The target is the plasmid maintenance system killer protein from Pseudomonadota.

Target sequence: MILSFRHKGLEAFYRTGSMRGIQAAQAGKLKRILGLLDVAQTPQDMNIPAFKLHPLKGDLAGHWSVWVNGNWRVTFRFVEAGVELVNYQDYH

Starting nanobody, numbered sequentially along its chain: QLQLVESGGGLVQAGGSLRLSCTASGSYYQMGWFRQGPGKEREFVAVIFVEDGVTYYVDSVKGRFTISRDNAKNTLYLQMNSLKSEDTAVYYCAASSKFIFGESYWGKGTRVTVSS

Computed backbone of the complex, before any changes:
């Protein structure tokens, strides 16, 4: 289950369906990513070819990244109780 | 409360096929299969999303397993072909009842044993 977000627009999309803080063209894939994060037990449950799962380094060591489209990514960290610090960024 | 009831598990020889079923008691946004092999963590197998019918599979089962649903029966299927000994696990049906608020529901599981 998702415990917390770093991105307020993605959190609003998750909690209410509001598209105001996300790119509307990405809404379908964001729903699928968030939906799978709801049931994921470990980062490897996100290891789907379309998601291009990979670990992050440096200041975000312990976080993982999945691909939305273009340069956009959703990132997150797994803890014992679920998934936290879910973020959504354009990685130019 | 969404209730999920799995069926269709059993003993099958390597190279064989098996179809799992999971019937849901209510509406859901997504439904999928996880499995837990002996001494292993539970892992994702496949998911289907109600809104657009999109499916995802873990790489190790892609091309061998097919997830599908029968809306009239509110039932999810997992067709498992070309079974291997590493597919031996308890298979769990899982669902999210809403896209928002992330509530997840789990069945009790159905055991699949693949013998060589």
């Amino acid at each position: 289950m998702i415990l917390s977000f770093r991105h307020k627009g993605l959190e609003a999309f998750y909690r209410t369906g509001s598209m105001r803080g996300i790119q509307a063209a990405q809404a379908g894939k964001l729903k699928r990513i968030l939906g799978l994060l709801d049931v994921a037990q470990t980062p490897q449950d996100m290891n789907i070819p379309a998601f291009k799962l990979h670990p992050l380094k440096g200041d975000l060591a312990g976080h993982w990244s999945v691909w939305v489209n273009g340069n956009w990514r959703v990132t997150f960290r797994f803890v014992e109780a679920g998934v936290e610090l879910v973020n959504y960024q354009d990685y130019h | 409360q969404l209730q999920l009831v799995e069926s269709g598990g059993g003993l099958v020889q390597a190279g064989g096929s098996l179809r799992l079923s999971c019937t849901a008691s209510g509406s859901y946004y997504q439904m999928g299969w996880f499995r837990q092999g002996p001494g292993k963590e539970r892992e994702f197998v496949a998911v289907i999303f109600v809104e657009d019918g999109v499916t995802y599979y873990v790489d190790s089962v892609k091309g061998r397993f097919t997830i599908s649903r029968d809306n009239a029966k509110n039932t999810l299927y997992l067709q498992m072909n070309s079974l291997k000994s590493e597919d031996t696990a308890v298979y769990y049906c899982a669902a999210s009842s809403k896209f928002i608020f992330g509530e997840s529901y789990w069945g009790k599981g159905t055991r699949v044993t693949v013998s060589s």

Every structure and binding effect we discuss is computed, and none is measured in a laboratory.

## Mutant 1: Y29K

We begin with the starting nanobody as our reference. Y29K changes a tyrosine in its first binding loop, CDR1, that rests against the target's Lys31. Predicted binding is sharply reduced. The mutant cannot be placed on the target with any confidence, so we have no new contacts to inspect. Plausibly, trading an aromatic ring for a positive charge beside another lysine costs packing and adds repulsion.

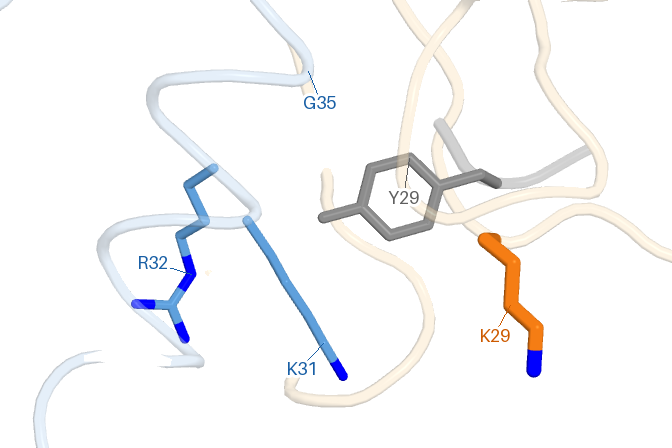
Y29K near target Lys31, Arg32 and Gly35, with the old side chain gray, the new one orange and target residues blue. These views use one predicted model apiece and draw its polar contacts as dashes; the text follows the consensus of the predictions, so the two can differ.

## Mutant 2: D52E and V54Y

Now to CDR2, where D52E lengthens an acid that forms a salt bridge with target Arg32, and V54Y enlarges a valine lying against that same arginine. The pair is predicted to impair binding. Both new residues keep those contacts, but elsewhere the binder loses its salt bridge from Glu51 to target Lys31, along with packing on target Leu36 and Phe51. The extra bulk may disturb the neighbors, though we cannot say which mutation is responsible.

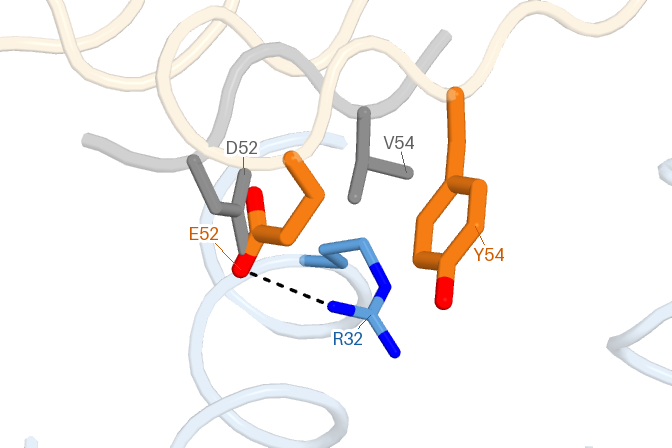
D52E and V54Y beside target Arg32.

## Mutant 3: D52N

D52N keeps roughly the shape of the aspartate paired with target Arg32 while removing its charge. This mutant scores below the reference. The asparagine only grazes the arginine, and binder Val54 loses contact with it too. Since this is a single mutation, we can reasonably infer that the negative charge is useful here.

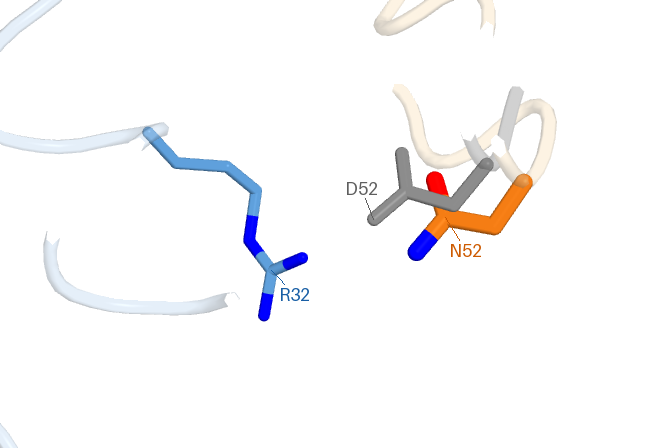
D52N beside target Arg32.

## Mutant 4: S96F and S104N

In CDR3, S96F and S104N replace two serines. Both skim target Asp38 and Val39, and the first also brushes target Gly35. The mutant ranks lower. The phenylalanine settles against target Val39, but the asparagine finds no steady partner, and binder Phe34 leaves target Asp45. The added hydrophobic contact apparently does not make up for what the pair disrupts.

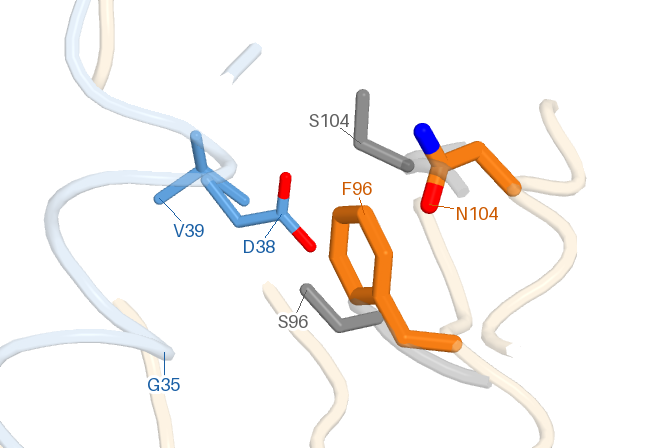
S96F and S104N with target Gly35, Asp38 and Val39.

## Mutant 5: Q30L and D52E

Q30L replaces a CDR1 glutamine that lies against target Gly35 and hydrogen-bonds to its backbone. With it comes D52E, at the salt bridge to target Arg32. Predicted binding is greatly improved, and this mutant becomes the reference.

The leucine covers target Gly35 and Val39, while the glutamate keeps the salt bridge and also packs along the arginine. In the binder's framework, Arg42 gains a hydrogen bond to target Gln41 and a salt bridge to target Asp45, although binder Phe34 and Phe44 give up some contacts. A glycine leaves a shallow opening on a helix, and with a valine one turn away, that surface plausibly suits leucine. Still, the credit belongs to the pair, and we carry both forward.

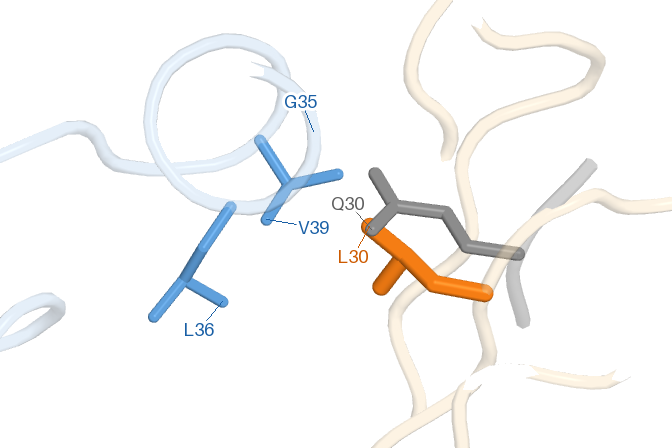
Q30L with target Gly35, Leu36 and Val39.

## Mutant 6: Y29D and S104D

Here we introduce two acids. Y29D removes the ring lying on target Lys31 and Gly35, and S104D replaces a serine that now touches target Val39 and hydrogen-bonds to the backbone of target Asp38. The combination is predicted to be strongly deleterious. The binder shifts, its Asp29 touches only target Lys31, and its Asp104 has no stable contact. Lost aromatic packing could explain this, as could repulsion from target Asp38.

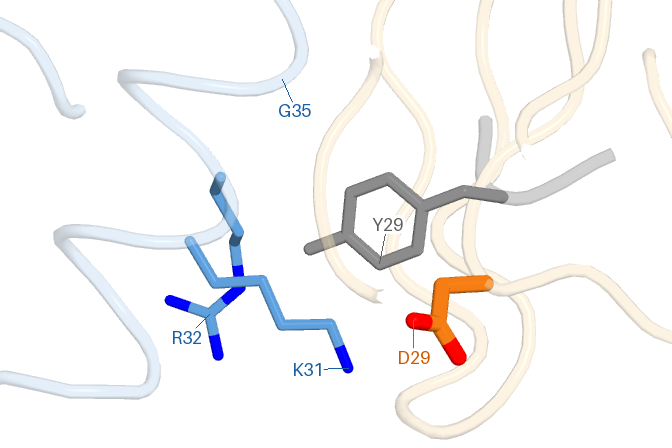
Y29D with target Lys31, Arg32 and Gly35.

## Mutant 7: S96K

S96K puts a long, positive side chain in place of a serine that only just reaches target Gly35, Asp38 and Val39. The mutant scores above the reference. The lysine lies along target Gly35 and Asp38 and forms a salt bridge with the latter, while binder Ile100 lets go of target Arg15. Reach and complementary charge probably both help. S96K joins Q30L and D52E in our new reference.

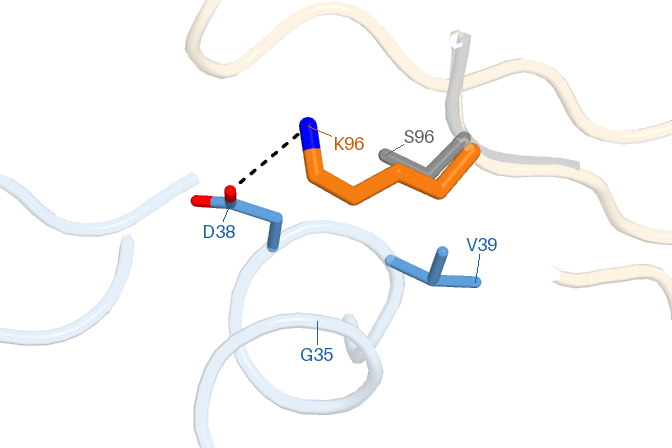
S96K with target Gly35, Asp38 and Val39.

## Mutant 8: G102D and S104R

Further along CDR3, G102D changes a glycine in light contact with target Met1, Tyr14 and Asp38. S104R replaces the serine that meets target Val39 and the backbone of Asp38. Together they rank far lower. The arginine preserves the serine's contacts and adds target Met1, but the aspartate holds on to nothing, and hydrogen bonds from binder Tyr29 and Arg42 disappear. Perhaps the loop needs glycine's flexibility or has little room for arginine; the pair cannot tell us which.

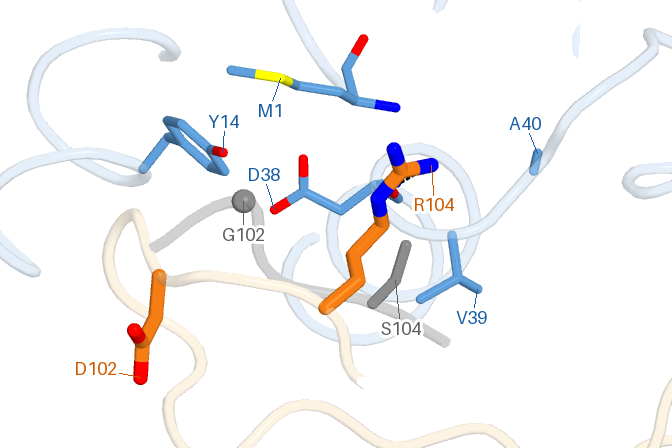
G102D and S104R with target Met1, Tyr14, Asp38 and Val39.

## Mutant 9: F99L

F99L shrinks a CDR3 phenylalanine that has no consistent target contact in the reference. Predicted binding is reduced. The leucine brushes target Lys31, and no other contact changes, so the contacts do not explain this result.

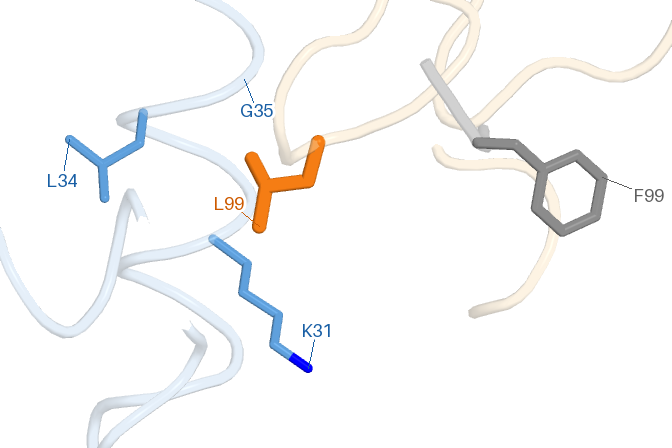
F99L near target Lys31, Leu34 and Gly35, with the old binder laid onto the new pose.

## Mutant 10: Y56L

Just beyond CDR2, binder Tyr56 hydrogen-bonds to target Arg32 and sits on a hydrophobic patch formed by target Ile48, Ala50 and Phe51. What happens with Y56L? It is predicted to impair binding severely. Of those partners, leucine retains only Ile48, and binder Phe44 and Trp106 also lose some packing. Hydrophobicity alone seems insufficient where tyrosine offers both a broad ring and a polar tip.

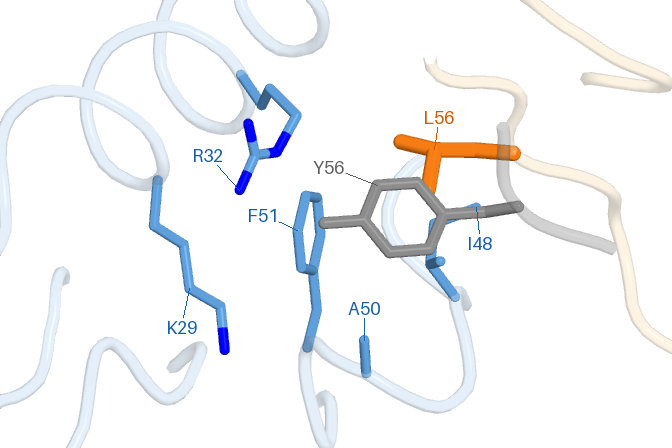
Y56L with target Arg32, Ile48, Ala50 and Phe51.

## Mutant 11: Y56W

Y56W puts a larger aromatic in place of the same tyrosine, between target Arg32 and the hydrophobic patch. This one scores far below the reference. The pose moves, and tryptophan meets target Asp45, Asn47 and Ile48, with no hydrogen bond to the arginine. Its double ring probably cannot fit the way tyrosine does.

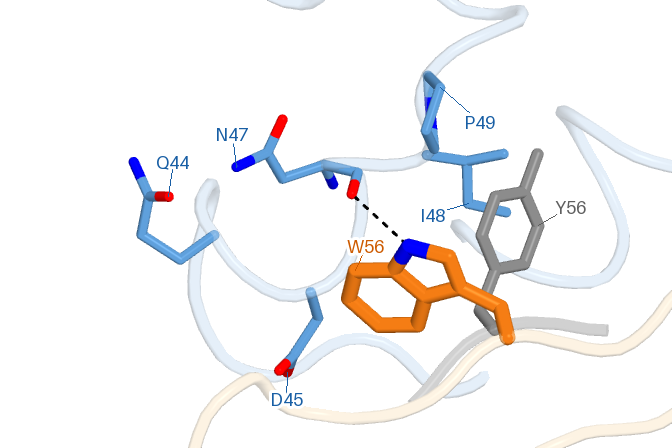
Y56W near target Asp45, Asn47 and Ile48, with the old binder overlaid on the new pose.

## Mutant 12: Y56H

Y56H offers a smaller, polar ring where tyrosine reaches target Arg32, Ile48, Ala50 and Phe51. Predicted binding is again greatly reduced. Histidine touches only target Ile48, the binder shifts, and its Arg42 loses its polar links to target Gln41 and Asp45. Taken together, these substitutions suggest that the site depends on tyrosine's particular length, shape and hydroxyl.

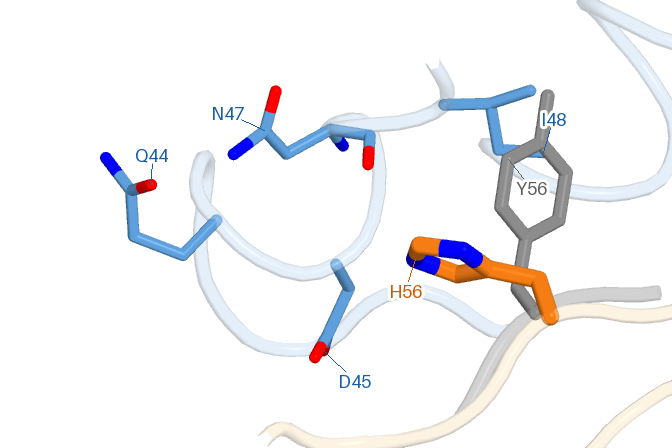
Y56H near target Asp45, Asn47 and Ile48, with the old binder superimposed on the new pose.

## Mutant 13: Y29W

Back in CDR1, Y29W enlarges a tyrosine that now lies across target Lys31, Arg32 and Gly35 and hydrogen-bonds to the arginine's backbone. The mutation is predicted to be highly deleterious. Tryptophan keeps target Lys31 and Gly35 but loses the arginine, hydrogen bond included. The pose changes, and binder Arg42 again loses its polar links. So being aromatic appears not to be enough at this position either.

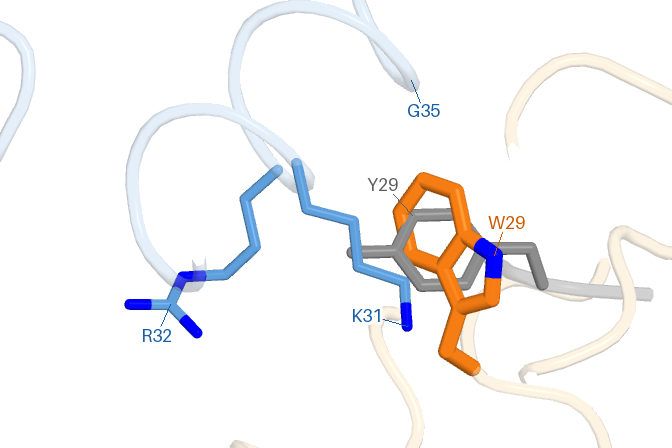
Y29W with target Lys31, Arg32 and Gly35.

## Mutant 14: E52D and F101G

E52D restores the shorter acid opposite target Arg32, while F101G removes a CDR3 ring that leans on target Tyr14 and Arg15. Predicted binding is essentially unchanged, and we keep the reference. Aspartate maintains the salt bridge, while glycine makes no lasting contact. The simplest reading is that either acid serves and the ring contributes little, although opposing effects could be cancelling.

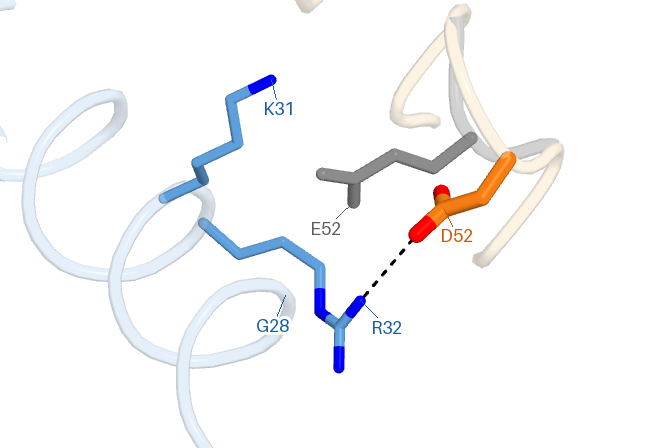
E52D with target Gly28, Lys31 and Arg32.

## Mutant 15: F49N and E52P

F49N and E52P change two CDR2 residues that press against target Arg32, with the glutamate also supplying a salt bridge. The mutant ranks much lower. No reliable pose emerges, so we have only chemistry to reason from. The arginine loses an aromatic neighbor and its counter-charge at once, and proline may also distort the loop.

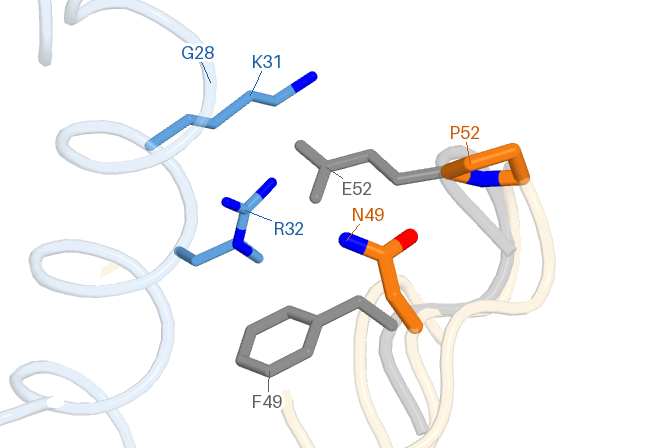
F49N and E52P near target Gly28, Lys31 and Arg32, with the mutant laid onto the earlier design's pose.

## Mutant 16: E51Q

E51Q neutralizes a CDR2 glutamate that pairs with target Lys31 in the starting design but has no steady partner in the reference. The mutation is predicted to be neutral, and we do not carry it forward. Glutamine also stays unengaged, presumably leaving little to gain or lose.

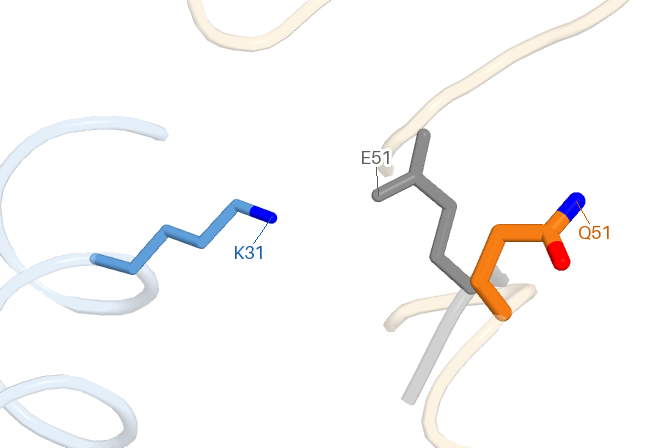
E51Q near target Lys31.

## Mutant 17: A94G

At the base of CDR3, A94G removes the methyl group of an alanine that scarcely reaches target Val39. Predicted binding is reduced substantially. Glycine has no stable contact, binder Arg42 loses its hydrogen bond to target Gln41, and binder Phe44 comes away from target Asn47 and Pro49. The effect may be indirect, with alanine supporting the shape of the binding surface.

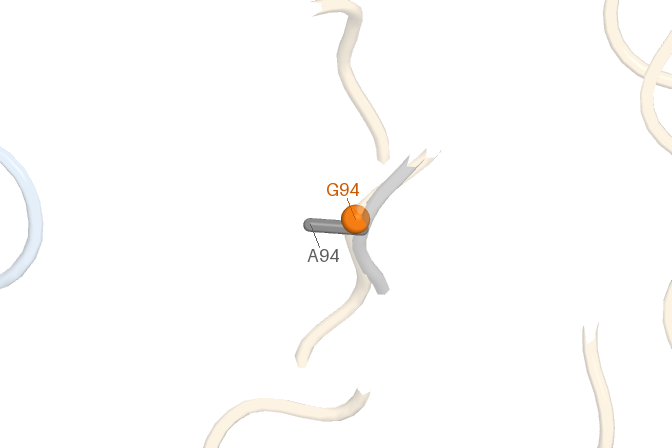
A94G, with the old binder laid onto the new pose and no target residue close enough to draw.

## Mutant 18: F49D

F49D substitutes an acid for the CDR2 phenylalanine resting on target Arg32. It scores about level with the reference, which stays in place. The aspartate packs against the arginine and forms a salt bridge with it. However, the pose shifts, and binder Tyr29 and Arg42 lose polar contacts while some framework packing is gained. These gains and losses may roughly balance.

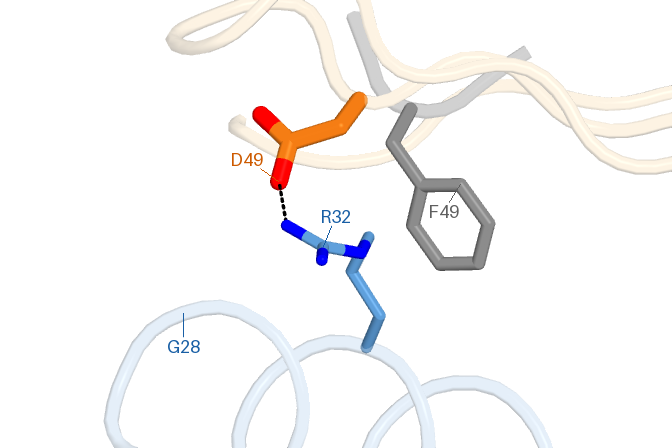
F49D with target Gly28 and Arg32.

## What the predictions favor

Our best design is mutant 7, which carries Q30L, D52E and S96K, and its predicted binding is greatly improved over the start.

Final sequence: QLQLVESGGGLVQAGGSLRLSCTASGSYYLMGWFRQGPGKEREFVAVIFVEEGVTYYVDSVKGRFTISRDNAKNTLYLQMNSLKSEDTAVYYCAAKSKFIFGESYWGKGTRVTVSS

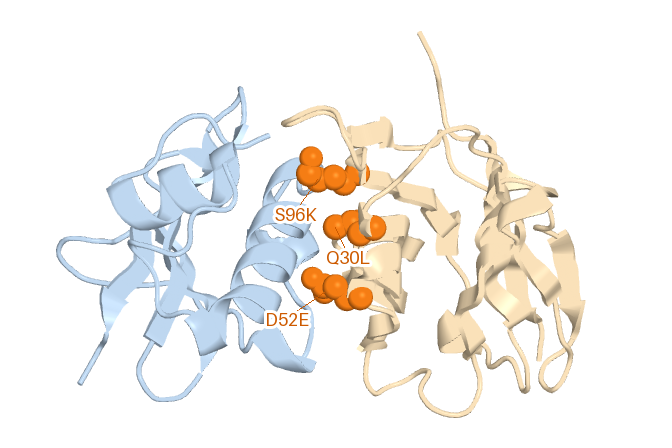
The whole final complex, with the target pale blue, the binder pale orange and side chains that differ from the start as orange spheres.

So what does this target want? The predictions favor a binder that covers the target helix from Lys31 to Val39 and answers its charges. That means an acid at binder position 52 for target Arg32, and a lysine at binder position 96 for target Asp38. Between those charges, binder Leu30 covers target Gly35 and Leu36 in the final model, though we see its benefit only together with D52E.

They also favor tyrosine at binder positions 29 and 56, where each ring combines packing with a hydrogen bond to target Arg32, and the second covers the target's Ile48, Ala50 and Phe51. The binder's framework extends the interface, with its Phe34, Arg42, Phe44 and Trp106 meeting the target between Val39 and Pro49.

There is some latitude in the binder: position 51 accepts glutamine, position 49 accepts aspartate, and the ring at 101 may be dispensable. The predictions argue against replacing either key tyrosine, neutralizing position 52, or trimming Ala94 or Phe99, however little those two touch the target. They also favor leaving the binder's Gly102 and Ser104 small, although that evidence comes only from paired mutations.